# Side-chain variants of a minibinder against a cyanobacterial dehydratase

The starting design is a 63-residue minibinder in which a strand and two helices lie against the target, a putative pterin-4-alpha-carbinolamine dehydratase from Cyanophyceae. All structures and binding effects described here are computed, not measured.

Target sequence: MPLIIAANLGLLPASATANDIPLTQTEIDQKIQTIPQWQQSKQTITRTFEFKNFVEAIAFVDQLVEPAEAAQHHPDLTISYNKVTVSLSSHDAGGLTDQDFALAKTISNIAK

Starting design: MTITLKWNGDPDPELQFLIEIYEMMLQLAKEGKLTEEEIEKAEEIFFRRFRRFFERQARKALQ

The predicted pose of the binder on its target:
Amino acid sequence: MPLIIAANLGLLPASATANDIPLTQTEIDQKIQTIPQWQQSKQTITRTFEFKNFVEAIAFVDQLVEPAEAAQHHPDLTISYNKVTVSLSSHDAGGLTDQDFALAKTISNIAK
Amino acid sequence: MTITLKWNGDPDPELQFLIEIYEMMLQLAKEGKLTEEEIEKAEEIFFRRFRRFFERQARKALQ
């Protein structure tokens, strides 16, 4: 596979461009203000969305599939009838990252 | 009723979406919490997502 060759040659510091360094608490505090209905708990940001009924809730969940796949970053979802709780975290990075906040903004816009 | 969906696991996250949410729909219907119209609309969403999943799997097989 040509990707194996690229990984050996082009990527000696390649993971440096994909370094997911967790944000400091100061940075988190600043970024959370850009997504005001999300709440931080430890290294997770969470928002509960409430819909008119079950159909609207699952339509919302369905709309999240493509953005999460495109970002290669997938939220945890808890579905309770007409409510969807979305949680974002970056466990591999050891804390919240810019990717978590970017996806939170996209998800918030979908819910409008 | 509450379910939790994770998209980073195996098997494919879209398949987990289809299975777990469909089971929730059936349970809600059994409890009388969904109208026939709501069931029909929910099934349209499931069918569309299933079609996209199947098309994606077929595309992967051609690579």

The binder's strand pairs with a target strand, with backbone hydrogen bonds from binder Ile3 and Leu5 to target Ile79 and Leu77, respectively. In the following loop, binder Trp7 rests against target His74, Pro75 and Leu77. The binder's helices cover a nonpolar surface that includes target Phe54, Val55 and Ile58, and arginines on the second helix meet the target's acidic Asp62 and Glu66.

## Step 1: Arg49→Met

Consider Arg49→Met, in the binder's second helix. Relative to the starting design, predicted affinity rises sharply. The arginine forms salt bridges with target Asp62 and Glu66, hydrogen-bonds to the Asp62 backbone and touches Val65, whereas methionine simply lies against Asp62. Elsewhere, binder Met1 gains a backbone hydrogen bond to target Ser80, and binder Phe17 shifts from target Val61 to Ile79.

Stripping water from a charged group at this site may cost more than its salt bridges repay. The mutation is carried forward, and this variant becomes the baseline, the best design so far.

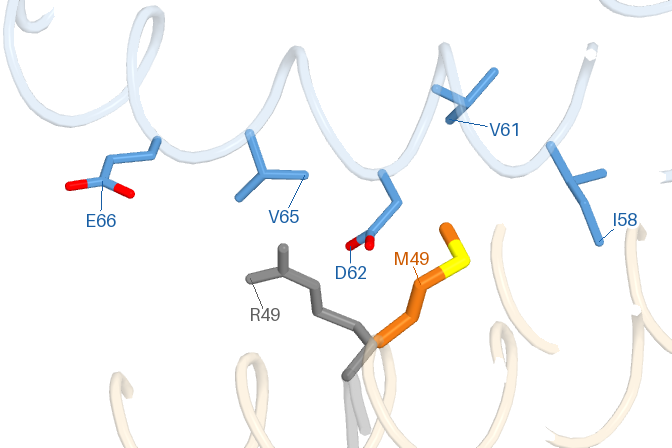
Arg49→Met, with the old side chain in gray, the new one in orange, and target Ile58, Val61, Asp62, Val65 and Glu66 in blue. Only one of the repeated predictions is pictured each time, with dashes for its possible hydrogen bonds; the text counts only contacts that most of the models share.

## Step 2: Asp10→Gly

Introduced into the loop after the binder's strand, Asp10→Gly is a neutral change for predicted binding. Neither residue has a lasting contact with the target, which probably explains the tolerance, although nearby binder Lys6 loses a salt bridge to target Asp76. The baseline keeps Asp10.

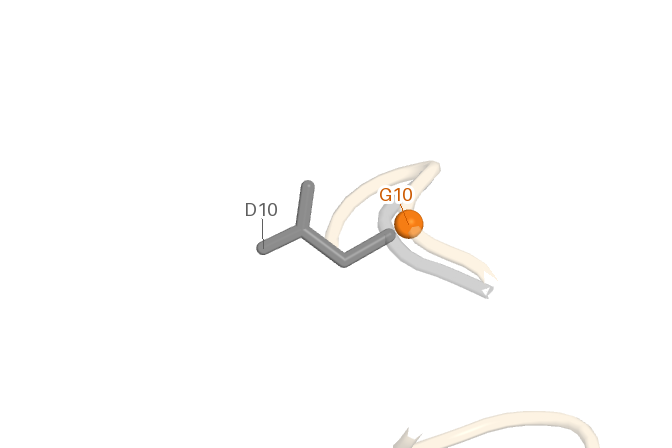
Asp10→Gly, with no target residue near enough to be drawn.

## Step 3: Trp7→Leu

The binder bearing Trp7→Leu is predicted to hold the target far more weakly than the baseline. From its loop, the tryptophan spans target Val65, Ala68, His74, Pro75 and Leu77 and makes a backbone hydrogen bond to Asp76. Leucine only grazes His74 and Asp76, and binder Leu5 loses its packing against target Leu77. The broad indole ring apparently fills a space that leucine cannot, so Trp7 stays.

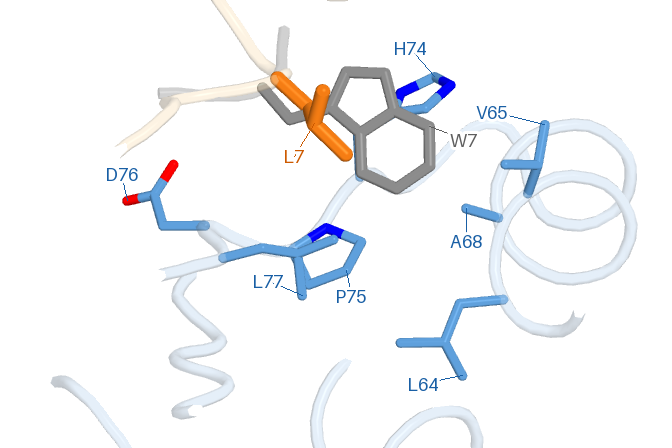
Trp7→Leu among target Leu64, Val65, Ala68, His74, Pro75, Asp76 and Leu77.

## Step 4: Arg52→Tyr

With Arg52→Tyr in the second helix, computed affinity stays about level. A salt bridge, which in the baseline goes to target Asp62, gives way to packing against target Val65. The nonpolar contact may offset the lost charge pair. The mutation is not kept.

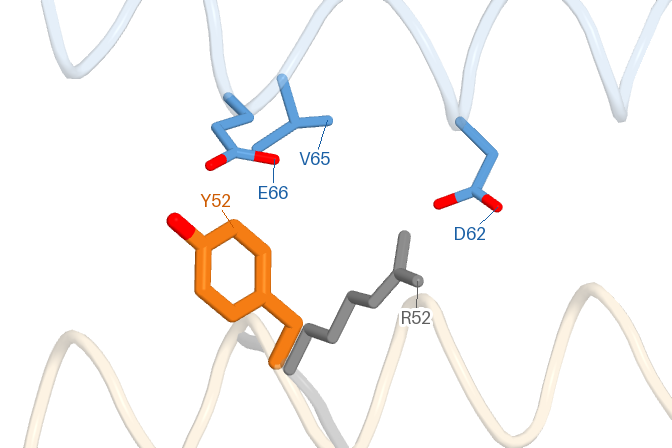
Arg52→Tyr beside target Asp62, Val65 and Glu66.

## Step 5: Met24→Arg

Placed in the first helix, Met24→Arg makes little difference to modelled binding. Methionine lies against target Phe54 and Ile79, while arginine only brushes Phe54. New contacts from binder Thr2 to target Thr78 and from binder Trp7 to target Leu64 may compensate. The baseline is unchanged.

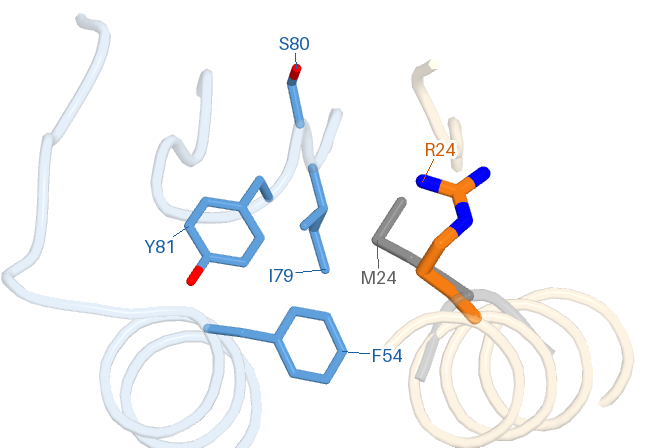
Met24→Arg near target Phe54, Ile79, Ser80 and Tyr81.

## Step 6: Leu28→Ala

The binder carrying Leu28→Ala is expected to bind about as well as the baseline. Shortening this first-helix side chain removes its contact with target Phe54 but preserves the one with Tyr81. Other binder residues also cover Phe54, which may make the leucine dispensable. The baseline retains Leu28.

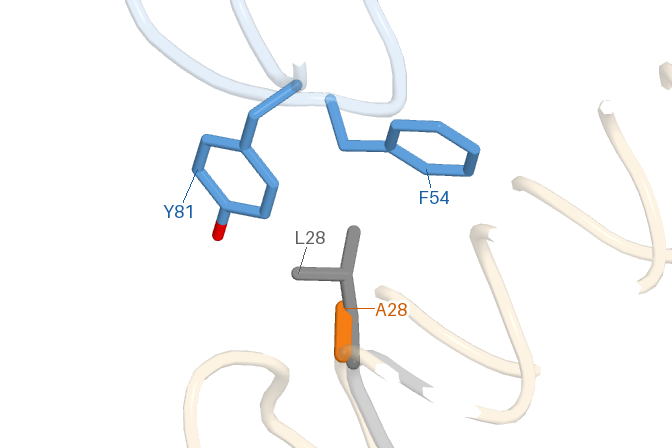
Leu28→Ala with target Phe54 and Tyr81.

## Step 7: Met24→Val

Take Met24→Val. Relative to the baseline, predicted affinity is lowered. Valine still meets target Phe54 but no longer reaches Ile79. That alone cannot explain the result, because arginine loses the same contact without penalty. Valine's short, β-branched side chain may suit this helical site less well than either long, flexible one. Met24 stays.

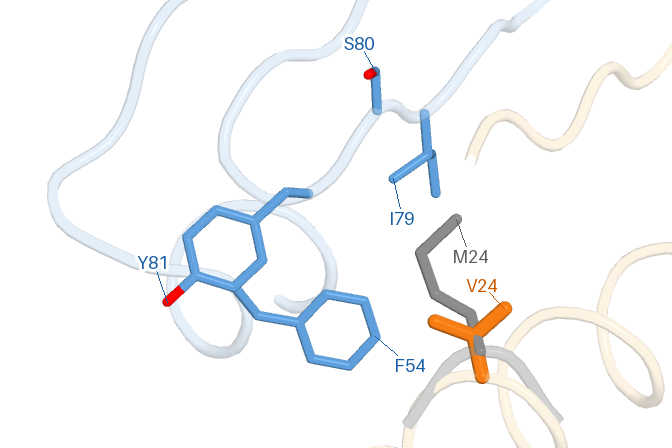
Met24→Val near target Phe54, Ile79, Ser80 and Tyr81.

## Step 8: Met49→Ile

Introduced into the second helix, Met49→Ile is neutral for computed binding. Isoleucine sits against target Asp62 as methionine does, suggesting that nonpolar character matters more here than exact shape. Met49 remains in the baseline.

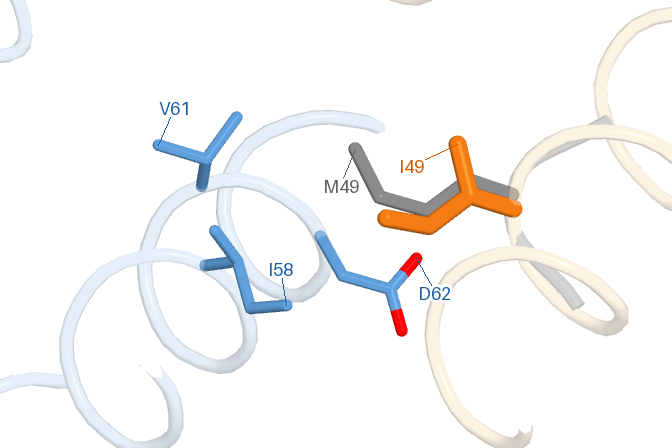
Met49→Ile beside target Ile58, Val61 and Asp62.

## Step 9: Leu5→Val

The binder with Leu5→Val is predicted to grip the target much less well than the baseline. The strand keeps its backbone hydrogen bond to target Leu77, but the shorter side chain no longer packs against that residue. Strand pairing seems to need side-chain contact to reinforce it. Leu5 is retained.

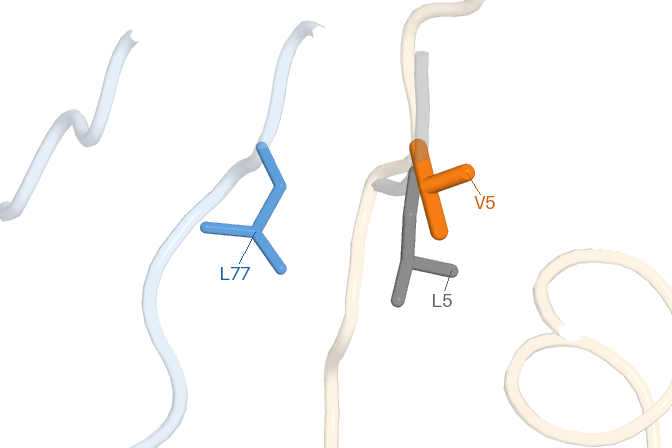
Leu5→Val next to target Leu77.

## Step 10: Met49→Asn

Consider Met49→Asn. Modelled affinity falls far below that of the baseline. Asparagine keeps the contact with target Asp62 and even adds a hydrogen bond to it, while binder Met1 loses its bond to target Ser80. Both arginine and asparagine make polar bonds here, yet fare much worse than methionine or isoleucine. The likely reason is that the surroundings, including target Ile58 and Val61, favor a nonpolar side chain. The mutation is dropped.

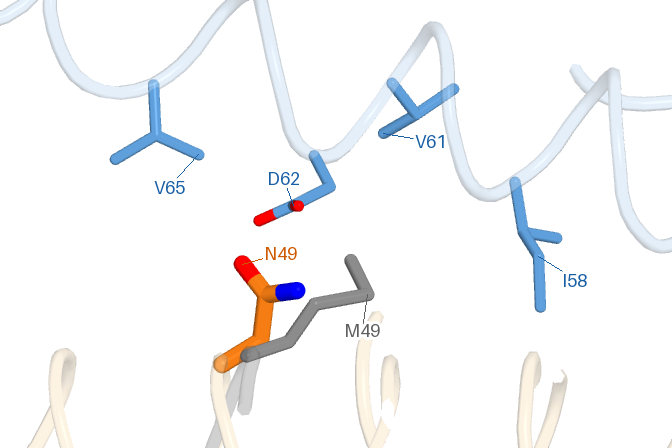
Met49→Asn with target Ile58, Val61, Asp62 and Val65.

## Step 11: Glu38→Leu

Near the start of the second helix, Glu38→Leu leaves predicted binding essentially unchanged. Both side chains lean on target Val55, so glutamate's methylene groups may already supply what that contact needs. The baseline keeps Glu38.

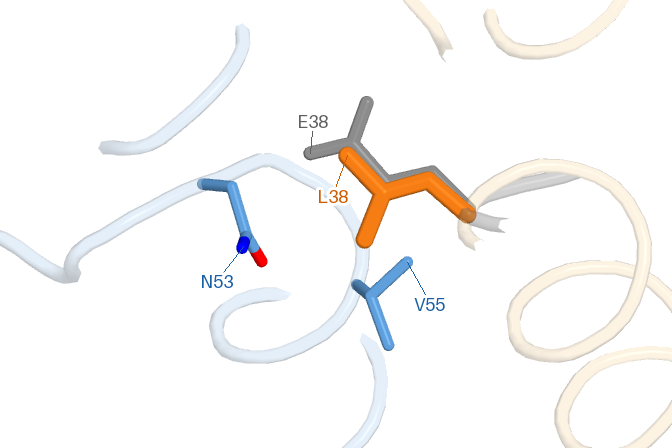
Glu38→Leu beside target Asn53 and Val55.

## Step 12: Phe46→Ile

The binder bearing Phe46→Ile is predicted to stick to the target better than the baseline. On the second helix, phenylalanine touches target Phe54 and Ile58, while isoleucine touches only Ile58. Binder Trp7 gains contact with target Leu64, but that also happens in neutral and unfavorable steps. The contacts do not explain the gain, though a smaller side chain might let the helix seat more comfortably. Ile46 joins Met49 in the new baseline.

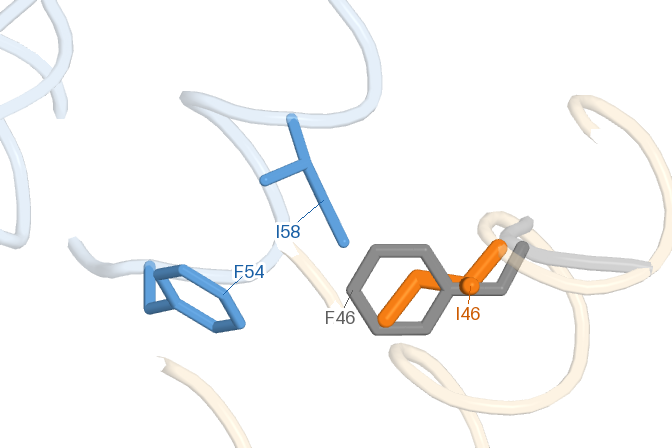
Phe46→Ile with target Phe54 and Ile58.

## Step 13: Glu14→Asp

With Glu14→Asp, early in the first helix, computed affinity drops steeply. Glutamate lies near the like-charged target Glu69, and aspartate has no persistent target contact. Easing that repulsion would be expected to help, so the contacts leave the loss unexplained. Aspartate's weaker helix preference is one possible cause. Glu14 stays.

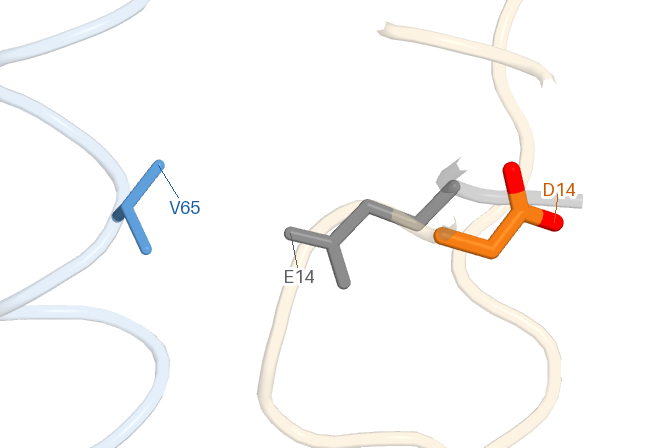
Glu14→Asp near target Val65.

## Step 14: Ile45→Lys

Introduced into the second helix, Ile45→Lys is a neutral change for modelled binding. Lysine preserves the contacts with target Ile58 and Ala59 and adds Val55, its long hydrocarbon stem presumably standing in for isoleucine. The mutation is not carried forward.

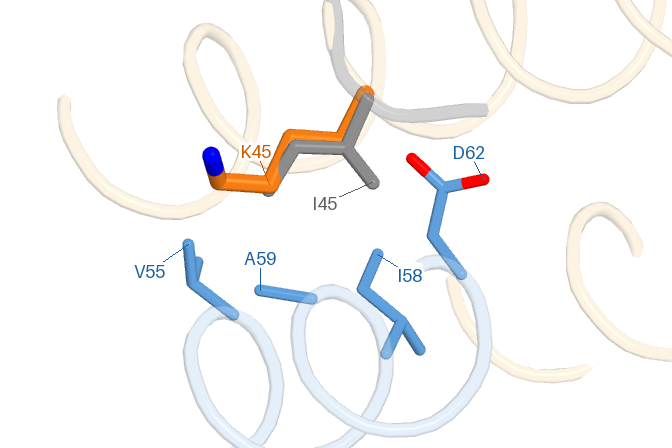
Ile45→Lys beside target Val55, Ile58, Ala59 and Asp62.

## Step 15: Lys33→Ile

The binder carrying Lys33→Ile is expected to bind far worse than the baseline. In the loop between the helices, lysine only skims target Tyr81, whereas isoleucine settles against it. This fuller contact does not account for the decline; the loop may accommodate a branched, nonpolar residue poorly. Lys33 is retained.

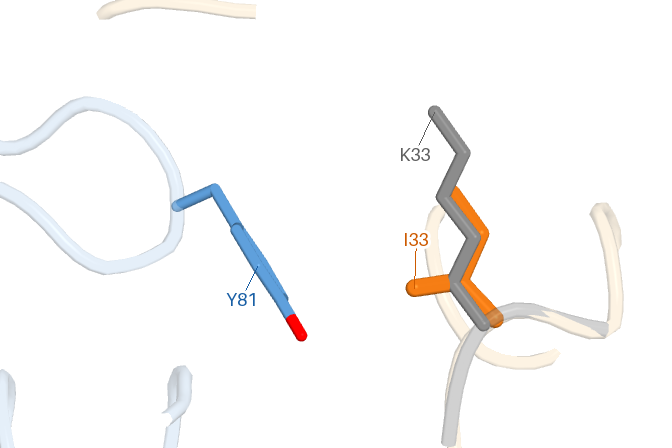
Lys33→Ile next to target Tyr81.

## Step 16: Leu34→Val

Take Leu34→Val, in the same loop. Predicted affinity is neither appreciably raised nor lowered. Leucine's packing against target Phe54 dwindles to a glancing touch, which suggests, as at binder position 28, that some of the cover over this ring can be spared. The baseline is unchanged.

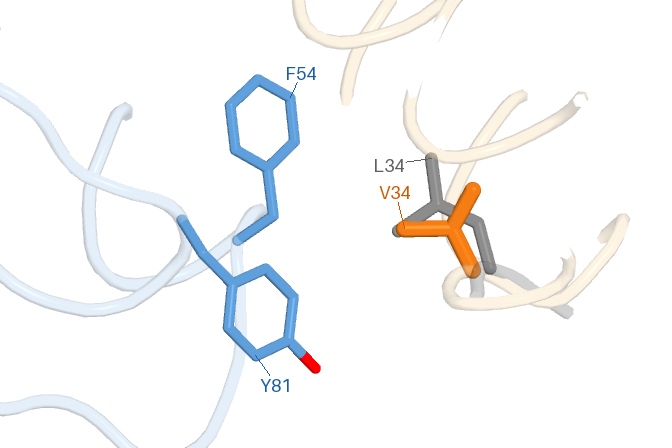
Leu34→Val with target Phe54 and Tyr81.

## Step 17: Ile3→Val

In the binder's strand, Ile3→Val has little effect on computed binding. The backbone hydrogen bond to target Ile79 survives, while side-chain packing against it is lost. Binder Phe17, Ile21 and Met24 also touch that residue, perhaps explaining why shortening is tolerated here and not at Leu5. Ile3 stays.

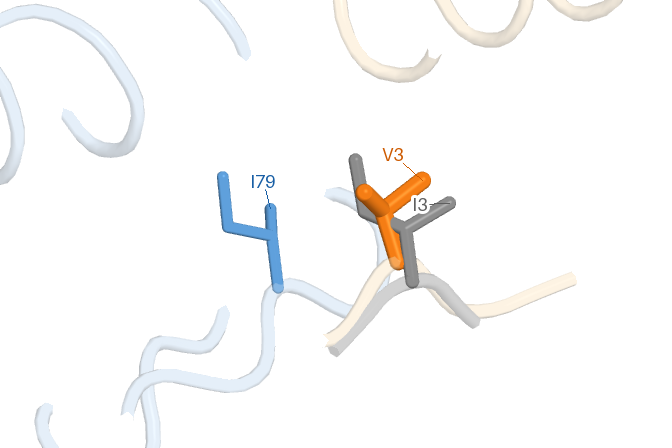
Ile3→Val next to target Ile79.

## The final design: Phe46→Ile/Arg49→Met

The best design overall is the baseline from step 12, carrying Phe46→Ile/Arg49→Met. Its predicted binding is far better than that of the starting design, and its interface is modelled with confidence.

Final sequence: MTITLKWNGDPDPELQFLIEIYEMMLQLAKEGKLTEEEIEKAEEIIFRMFRRFFERQARKALQ

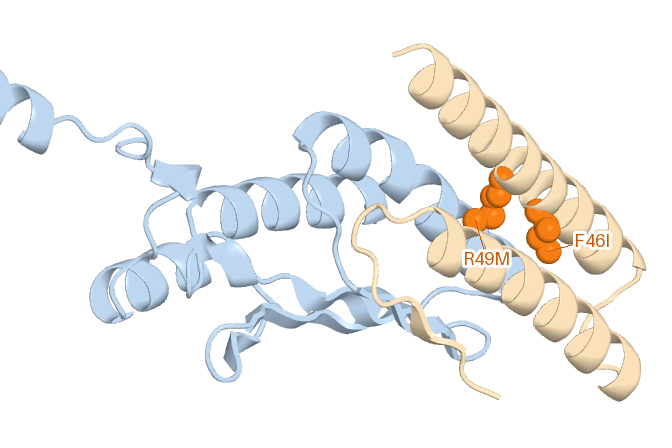
The whole final complex, with the target in pale blue, the binder in pale orange, and binder Ile46 and Met49 as orange spheres.

## What this target wants from a binder

The predictions favor a binder strand paired with target Leu77 and Ile79, reinforced by the reach of leucine at binder position 5 and the broad ring of tryptophan at 7. The smaller replacement tried at each is very costly. On the second helix, they favor isoleucine over phenylalanine at 46, against target Ile58, and a nonpolar methionine or isoleucine at 49. Arginine and asparagine are best avoided at 49, however inviting target Asp62 looks as a polar partner. The final model makes its salt bridges from other positions: binder Arg48 and Arg52 to target Asp62, binder Arg56 and Lys60 to target Glu69, and binder Lys6 to target Asp76.

Predicted binding also suffers with aspartate at binder position 14, valine at 24 and isoleucine at 33, for reasons that may lie in the binder's own conformation. Positions 3, 10, 28, 34, 38, 45 and 52 each tolerate the one replacement tried, as 24 tolerates arginine, but those mutations are untested in combination.